Antibody Fv notebook: DUF7508 domain-containing protein

Target, DUF7508 domain-containing protein, numbered along the chain: MVLVIKTLKTYTKEIVGKETNNFGCYELLATTVNVHYIGEGKVRDQLLSHFNGGNAPCPGTKFYRVEYTGSKEKAVQKQNALLKAYEKKYGRLPKYNQKKHA
Starting binder, an antibody Fv with VH written H: and VL written L:, each numbered sequentially: VH: QVQLVQSGAEVKKPGSSVKVSCRASGGSFRRYVISWVRQAPGQGLEWMGGILPQVREAHYAQKFQGRVTITADASTSTAYMELSSLRSEDTAVYYCARDLQPYTTLLFDNYGVLAYWGQGTLVTVSS VL: AIRMTQSPSSVSASVGDRVTITCRASQSIKKYLAWYQQKPGKAPKLLIYSASTLQSGVPSRFSGSGSGTDFTLTISSLQPEDFATYYCQQYFQLPLTFGPGTKVDIK

Here is the predicted structure of the unmutated complex.
Amino acid sequence: MVLVIKTLKTYTKEIVGKETNNFGCYELLATTVNVHYIGEGKVRDQLLSHFNGGNAPCPGTKFYRVEYTGSKEKAVQKQNALLKAYEKKYGRLPKYNQKKHA
Amino acid sequence: QVQLVQSGAEVKKPGSSVKVSCRASGGSFRRYVISWVRQAPGQGLEWMGGILPQVREAHYAQKFQGRVTITADASTSTAYMELSSLRSEDTAVYYCARDLQPYTTLLFDNYGVLAYWGQGTLVTVSS
Amino acid sequence: AIRMTQSPSSVSASVGDRVTITCRASQSIKKYLAWYQQKPGKAPKLLIYSASTLQSGVPSRFSGSGSGTDFTLTISSLQPEDFATYYCQQYFQLPLTFGPGTKVDIK
């Protein structure tokens, strides 16, 4: 079975602007080893909202990665699976998933 | 077959810099973390830092922050480690090593498993 | 940084002996633990990762166990080529850190 590897991308408005606005699950990273937010939704809109000056800023984000899921239901399922895996490993939610985010 | 071939031994004076190369073959270069590990004579292994060539993101152990620079050139499949302001305690064999599996997030993969090693480069710092 | 310790620092053993090496982490690293073998003048060689998974090409006489903070490497029947220094290493978080090593000698 061939492993499909998700590509990290640099978190800039130029690169994010090239994403499609389809449903997916995404991770925001402060470094290549520090995931600080796990989100879902219409990917381009969601990623743009996390820049400084956006509706839901996540300061310090340098990279992101995306899995397009084809539906909102699958995006939510993937987000939940990633949040559970993160919490299992680190004993807490990612920095920006705390408080109002589940 | 994955191979890592390093540049040859170096003799340096205190205060100078050294740059060691590590050429990888036998697999994708861009998606694997390359780490640098040193070993002083008769001592254990010490991780200095590593780089993901795909995004040119490097991480350093705090002890070396400010003195070490790790870079990668994907066109030649070569990683480099430069250590500045050399002191006698920097005398060591310097190894490059490649991760077992390609990089993904740490949530789901064995990141930091040093599966393939270069032959080592002796750097001697003496007056 | 996660501190790694190993016990014993050295062991003298004969061919055919069962050798057990212990590694301890200063905090839980779950199963993010690797073992390496190093012979004089040579680079380290990966033996085991994920605490208990043998790397391809490693003889089945090598085994690993443990989780959390306490880990064991076992050589079930020591062979002449197994006289070396053995290092554990955590990869739960950066910086990657190694144990101080355990030297396995003849006698």

Every pose and every binding outcome here is computed from a modeled interface; none has been measured.

The opening round makes the mutation H:H59N in the CDR-H2 loop of the heavy chain. Predicted binding is weaker, so the starting design remains the running best. The model does not place this residue reliably against the target either before or after the change, so no contact can be blamed. Histidine and asparagine are both polar, but asparagine is smaller and has no aromatic ring, and that loss of size and ring may be what costs the design here.

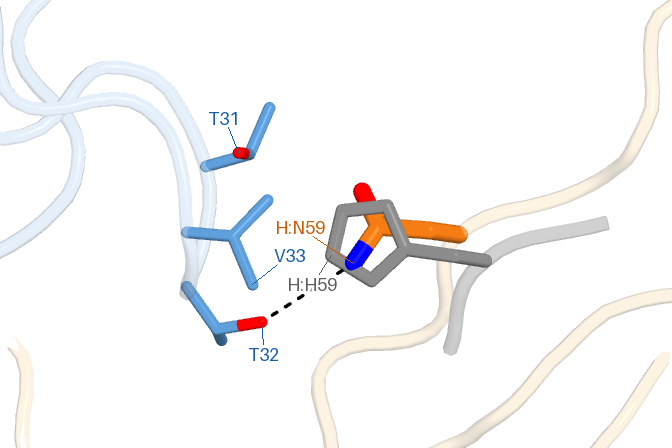
Close-up of H:H59N, with the old side chain in gray, the new one in orange and target residues T31, T32 and V33 in blue. Dashes in these pictures mark polar contacts in a single prediction; a bond that most other predictions lack is treated as absent in the text.

The next round stays in CDR-H2 with H:E57I, which swaps a negatively charged side chain for a greasy, branched one. The design ranks lower than the running best in the predictions, and the mutation is dropped. Position 57 has no trustworthy contacts in either version, so the structure does not explain the result. The target is rich in lysine, and giving up a negative charge may be unhelpful in front of such a surface, though this is only an inference from charge.

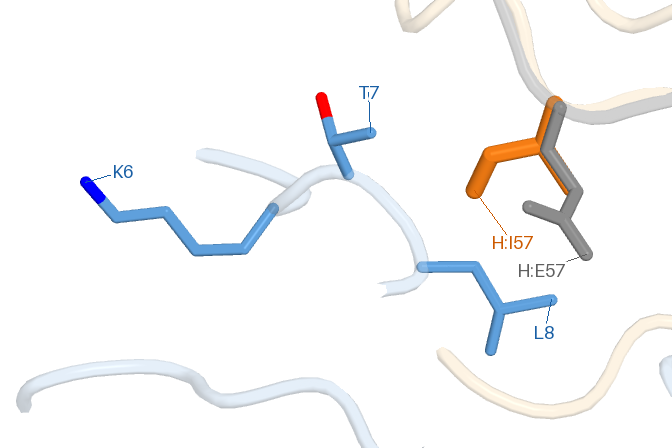
Close-up of H:E57I, with the old binder laid onto the new pose and target residues K6, T7 and L8 drawn.

Attention moves to CDR-H3, the long central loop of the heavy chain, with H:L107V. Predicted affinity is essentially unchanged, and the running best stays as it was. Again the modeled position of this side chain is too uncertain to read contacts from, old or new. Leucine and valine are both hydrophobic and differ by little in size, which probably accounts for the flat result.

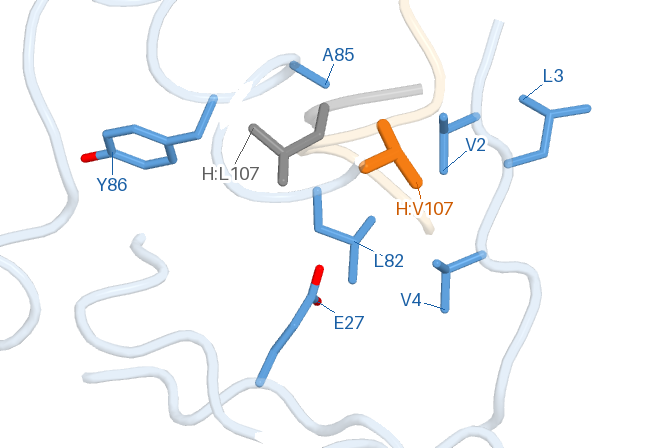
Close-up of H:L107V, with target residues V2, L3, V4, E27, L82, A85 and Y86 drawn.

On the light chain, L:Y32R replaces a tyrosine in CDR-L1 with arginine. The predicted effect is negative, and the tyrosine is kept. No dependable contact is available for either residue. The mutation removes an aromatic ring and adds a positive charge, and a plausible reading is that another positive charge is unwelcome near a target that already carries many lysines.

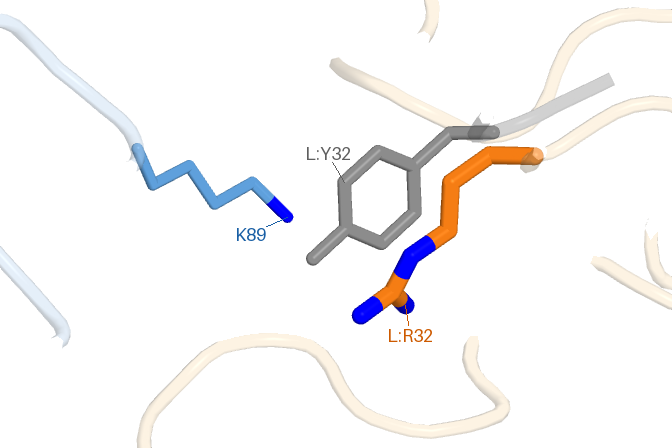
Close-up of L:Y32R, with target residue K89 drawn.

Two mutations arrive together in the following round: H:L52F in CDR-H2 and L:Y32F in CDR-L1. The pair is predicted to bind more weakly than the running best, and neither is carried forward. The first enlarges a hydrophobic side chain and makes it aromatic; the second keeps the ring of tyrosine but strips its hydroxyl. Neither site has a reliable pose before or after, and since the two were changed at once, the drop cannot be assigned to one of them. The lost hydroxyl is one possible contributor, no more.

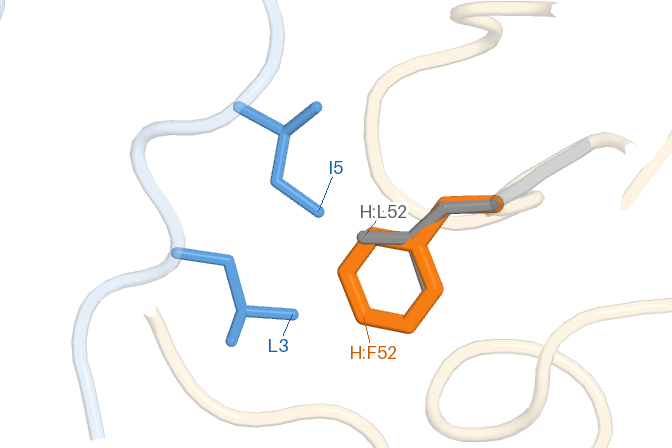
Close-up of H:L52F, with the old binder laid onto the new pose and target residues L3 and I5 drawn.

Another pair follows, H:L106M in CDR-H3 with L:F92A in CDR-L3. The design ranks lower by prediction, and the running best is unchanged. Leucine to methionine is a mild swap between hydrophobic side chains, while phenylalanine to alanine removes a whole aromatic ring. The larger loss at L:92 may matter more, but neither residue is confidently placed and no separate test splits the pair, so the cause stays open.

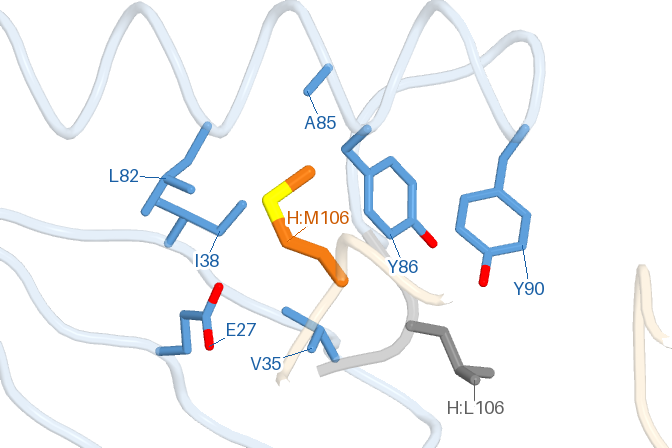
Close-up of H:L106M, with target residues E27, V35, I38, L82, A85, Y86 and Y90 drawn.

Position 32 of the light chain is tried again, this time as L:Y32M. Predicted binding is weaker, and tyrosine stays. As before, the contacts on both sides of the change are unresolved. Methionine is neutral, so charge alone cannot explain why both it and arginine fall short here. What the two share is the absence of an aromatic ring, which makes that loss the simpler inference.

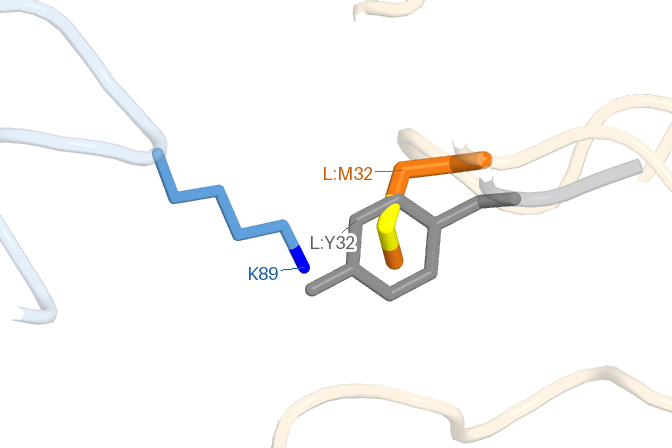
Close-up of L:Y32M, with target residue K89 drawn.

H:Q54E in CDR-H2 is now combined with H:L107V in CDR-H3. Predicted affinity decreases, and both mutations are set aside. The valine change made next to no difference when tested alone on this same running best, so suspicion falls on H:Q54E, or on the two acting together. Glutamate is close to glutamine in size but carries a negative charge, so the new charge is the likeliest culprit. The model gives no dependable contact at either position to confirm it.

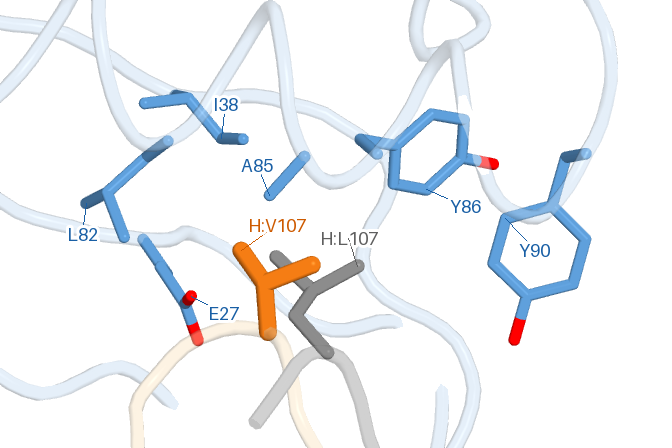
Close-up of H:L107V, with target residues E27, I38, L82, A85, Y86 and Y90 drawn.

This round makes two mutations in CDR-H3, H:T104H and H:G112F. The design is predicted to bind more tightly than the running best and takes its place. Neither original residue had a reliable contact, but both new ones do. The side chain of H:H104 hydrogen-bonds to the backbone of target V4 and rests against I5, and H:F112 sits against V33. Both replacements bring a larger side chain with a ring where there was a small one or none, which probably gives the loop more to hold with. The gain belongs to the pair, as neither mutation is tested alone.

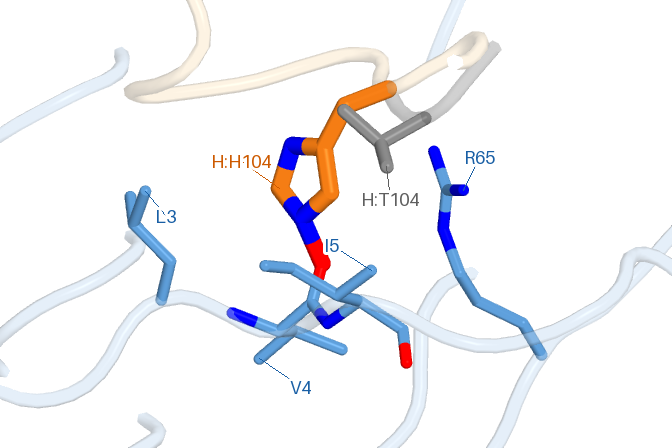
Close-up of H:T104H, with target residues L3, V4, I5 and R65 drawn.

With those two mutations in place, H:L52F is made by itself in CDR-H2. The predicted effect is positive, and the phenylalanine is carried forward. The old leucine touches target T32; the new ring covers T32 and also reaches V33, a hydrophobic neighbor that should suit it. Changes elsewhere go both ways. H:L106 now meets E27 and H:Y111 hydrogen-bonds to R65, while H:Q54 lets go of T7 and the backbone of L8, and H:Y103 loses a hydrogen bond to the backbone of T32. The same mutation was part of a losing pair earlier, but on a different background and alongside L:Y32F, so the two results do not conflict.

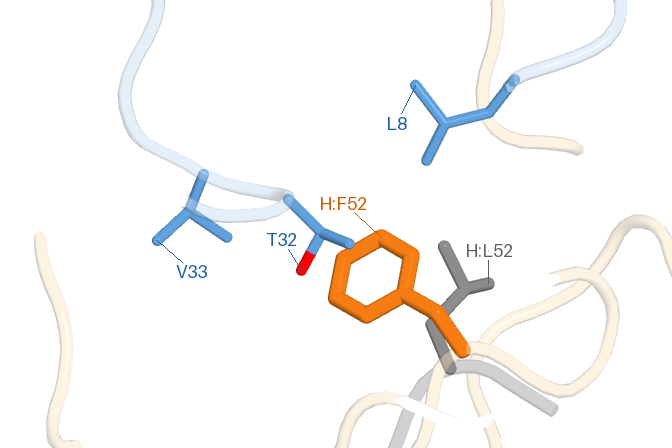
Close-up of H:L52F, with target residues L8, T32 and V33 drawn.

H:Y103Q and H:Y111R, both in CDR-H3, come next. Predicted binding is far weaker, and both tyrosines are retained. Before the change, H:Y103 lies against target L8 and H:Y111 hydrogen-bonds to R65; afterward neither position is placed with any confidence. Arginine at 111 would set a positive charge near the positive R65, and glutamine at 103 gives up a ring beside a leucine. Either could hurt, and the round does not show which does more.

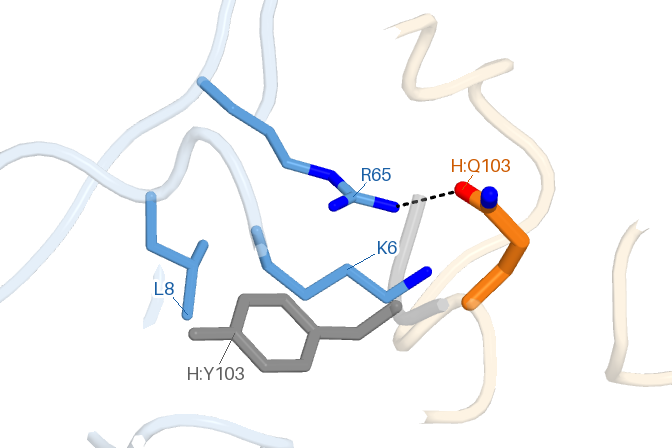
Close-up of H:Y103Q, with target residues K6, L8 and R65 drawn.

Back in CDR-H2, H:V55M exchanges a compact hydrophobic side chain for a longer, more flexible one. The design ranks lower than the running best in the predictions, so valine stays. Valine touches L8, K9 and F63 on the target; methionine keeps L8 and F63 but trades K9 for T32. That is a modest reshuffle, and it does not clearly account for the drop. The extra flexibility of methionine may carry a cost.

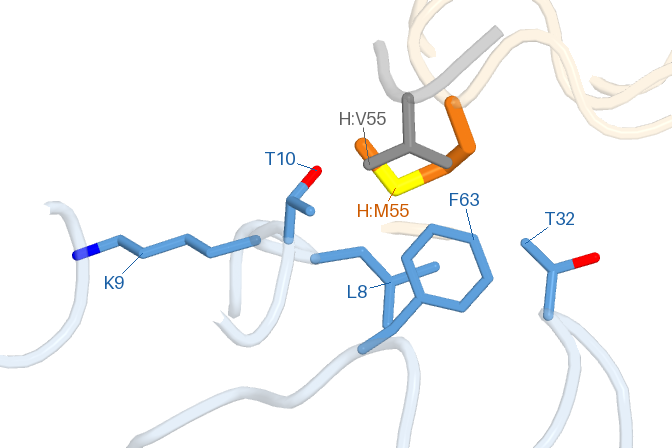
Close-up of H:V55M, with target residues L8, K9, T10, T32 and F63 drawn.

In CDR-H3, H:L106F puts an aromatic ring in place of leucine. Predicted affinity increases by a large margin, and this version becomes the running best. Leucine reaches only E27 and L82. Phenylalanine keeps both and spreads over K6, C25, Y26, R65, V66, E67 and K78 as well. Its larger hydrophobic surface is the likely reason. Nearby, H:Q54 regains T7, and H:H104 now lies against L8 and hydrogen-bonds to its backbone, so the benefit may not come from the ring alone.

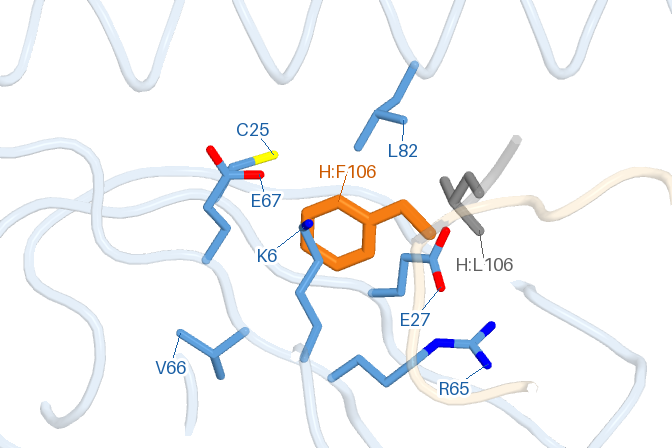
Close-up of H:L106F, with target residues K6, C25, E27, R65, V66, E67 and L82 drawn.

The neighboring position receives the same kind of change, H:L107F. Predicted binding is about level with the running best, and leucine is kept. The hydrogen bond from the backbone of residue 107 to E27 survives, as do the contacts with A85 and Y86; the ring gives up L82 and touches E27 instead. L:F92 gains Y90 while H:Q54 loses T7. With contacts traded rather than added, little net change is unsurprising.

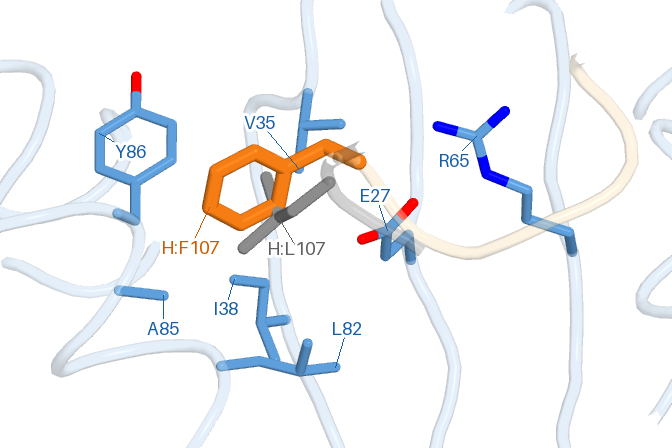
Close-up of H:L107F, with target residues E27, V35, I38, R65, L82, A85 and Y86 drawn.

On the light chain, L:K30W replaces a lysine in CDR-L1 with the bulkiest aromatic residue. The predicted effect is strongly negative, and lysine stays. The lysine side chain hydrogen-bonds to the backbone of target K88. Tryptophan loses that bond and lies against K88 and K89 instead. Elsewhere H:H104 gains K6, and H:F106 loses C25. The missing polar contact is the most likely reason, since the broad ring system does not appear to make up for it.

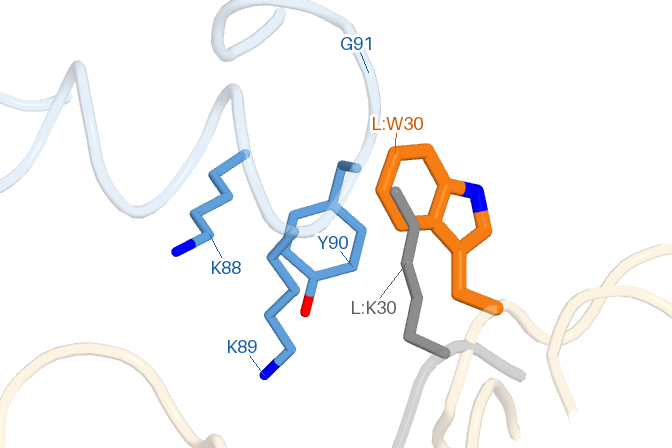
Close-up of L:K30W, with target residues K88, K89, Y90 and G91 drawn.

The overall best is therefore the design carrying H:T104H, H:G112F, H:L52F and H:L106F. It ranks far higher than the starting design by prediction, on a modeled interface that earns only moderate confidence.

Final binder, VH and VL: VH: QVQLVQSGAEVKKPGSSVKVSCRASGGSFRRYVISWVRQAPGQGLEWMGGIFPQVREAHYAQKFQGRVTITADASTSTAYMELSSLRSEDTAVYYCARDLQPYHTFLFDNYFVLAYWGQGTLVTVSS VL: AIRMTQSPSSVSASVGDRVTITCRASQSIKKYLAWYQQKPGKAPKLLIYSASTLQSGVPSRFSGSGSGTDFTLTISSLQPEDFATYYCQQYFQLPLTFGPGTKVDIK

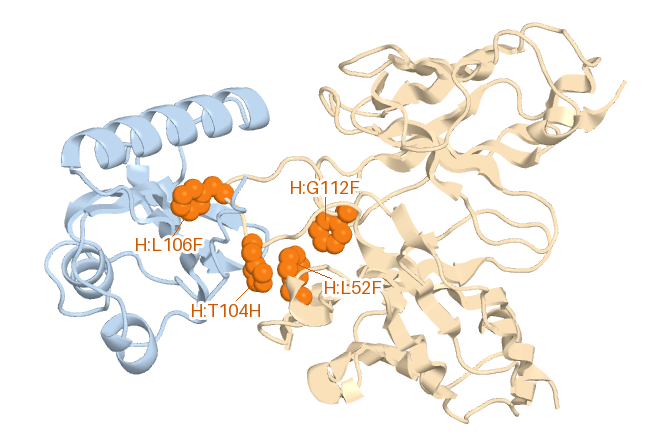
The whole final complex, with the target in pale blue, the binder in pale orange and the side chains that differ from the start as orange spheres.

What the predictions favor for this target is a heavy chain that does most of the work through CDR-H3. Position H:106 wants a large aromatic side chain, able to cover the patch from K6 and C25 to R65 and L82. H:107 is forgiving: leucine, valine and phenylalanine come out alike when changed alone, so a hydrophobic residue seems to be enough. Histidine at H:104 and phenylalanine at H:112 are favored as a pair, their separate shares unknown. The tyrosines at H:103 and H:111 are best left alone, the second bonding to R65, though they too were tested only together.

In CDR-H2, phenylalanine at H:52 suits T32 and V33 once the CDR-H3 changes are present, and compact valine at H:55 is preferred over methionine beside L8 and F63. H:E57 and H:H59 both meet T32 in the final model, and the one replacement tried at each is predicted to weaken binding. On the light chain, L:K30 should keep its hydrogen bond to the backbone of K88. L:Y32, which lies against K89, is better than arginine or methionine; phenylalanine there is unresolved. The changes to avoid are a bulky ring at L:30, the loss of the ring at L:32 and, more tentatively, a negative charge at H:54 or a positive one at H:111 near R65.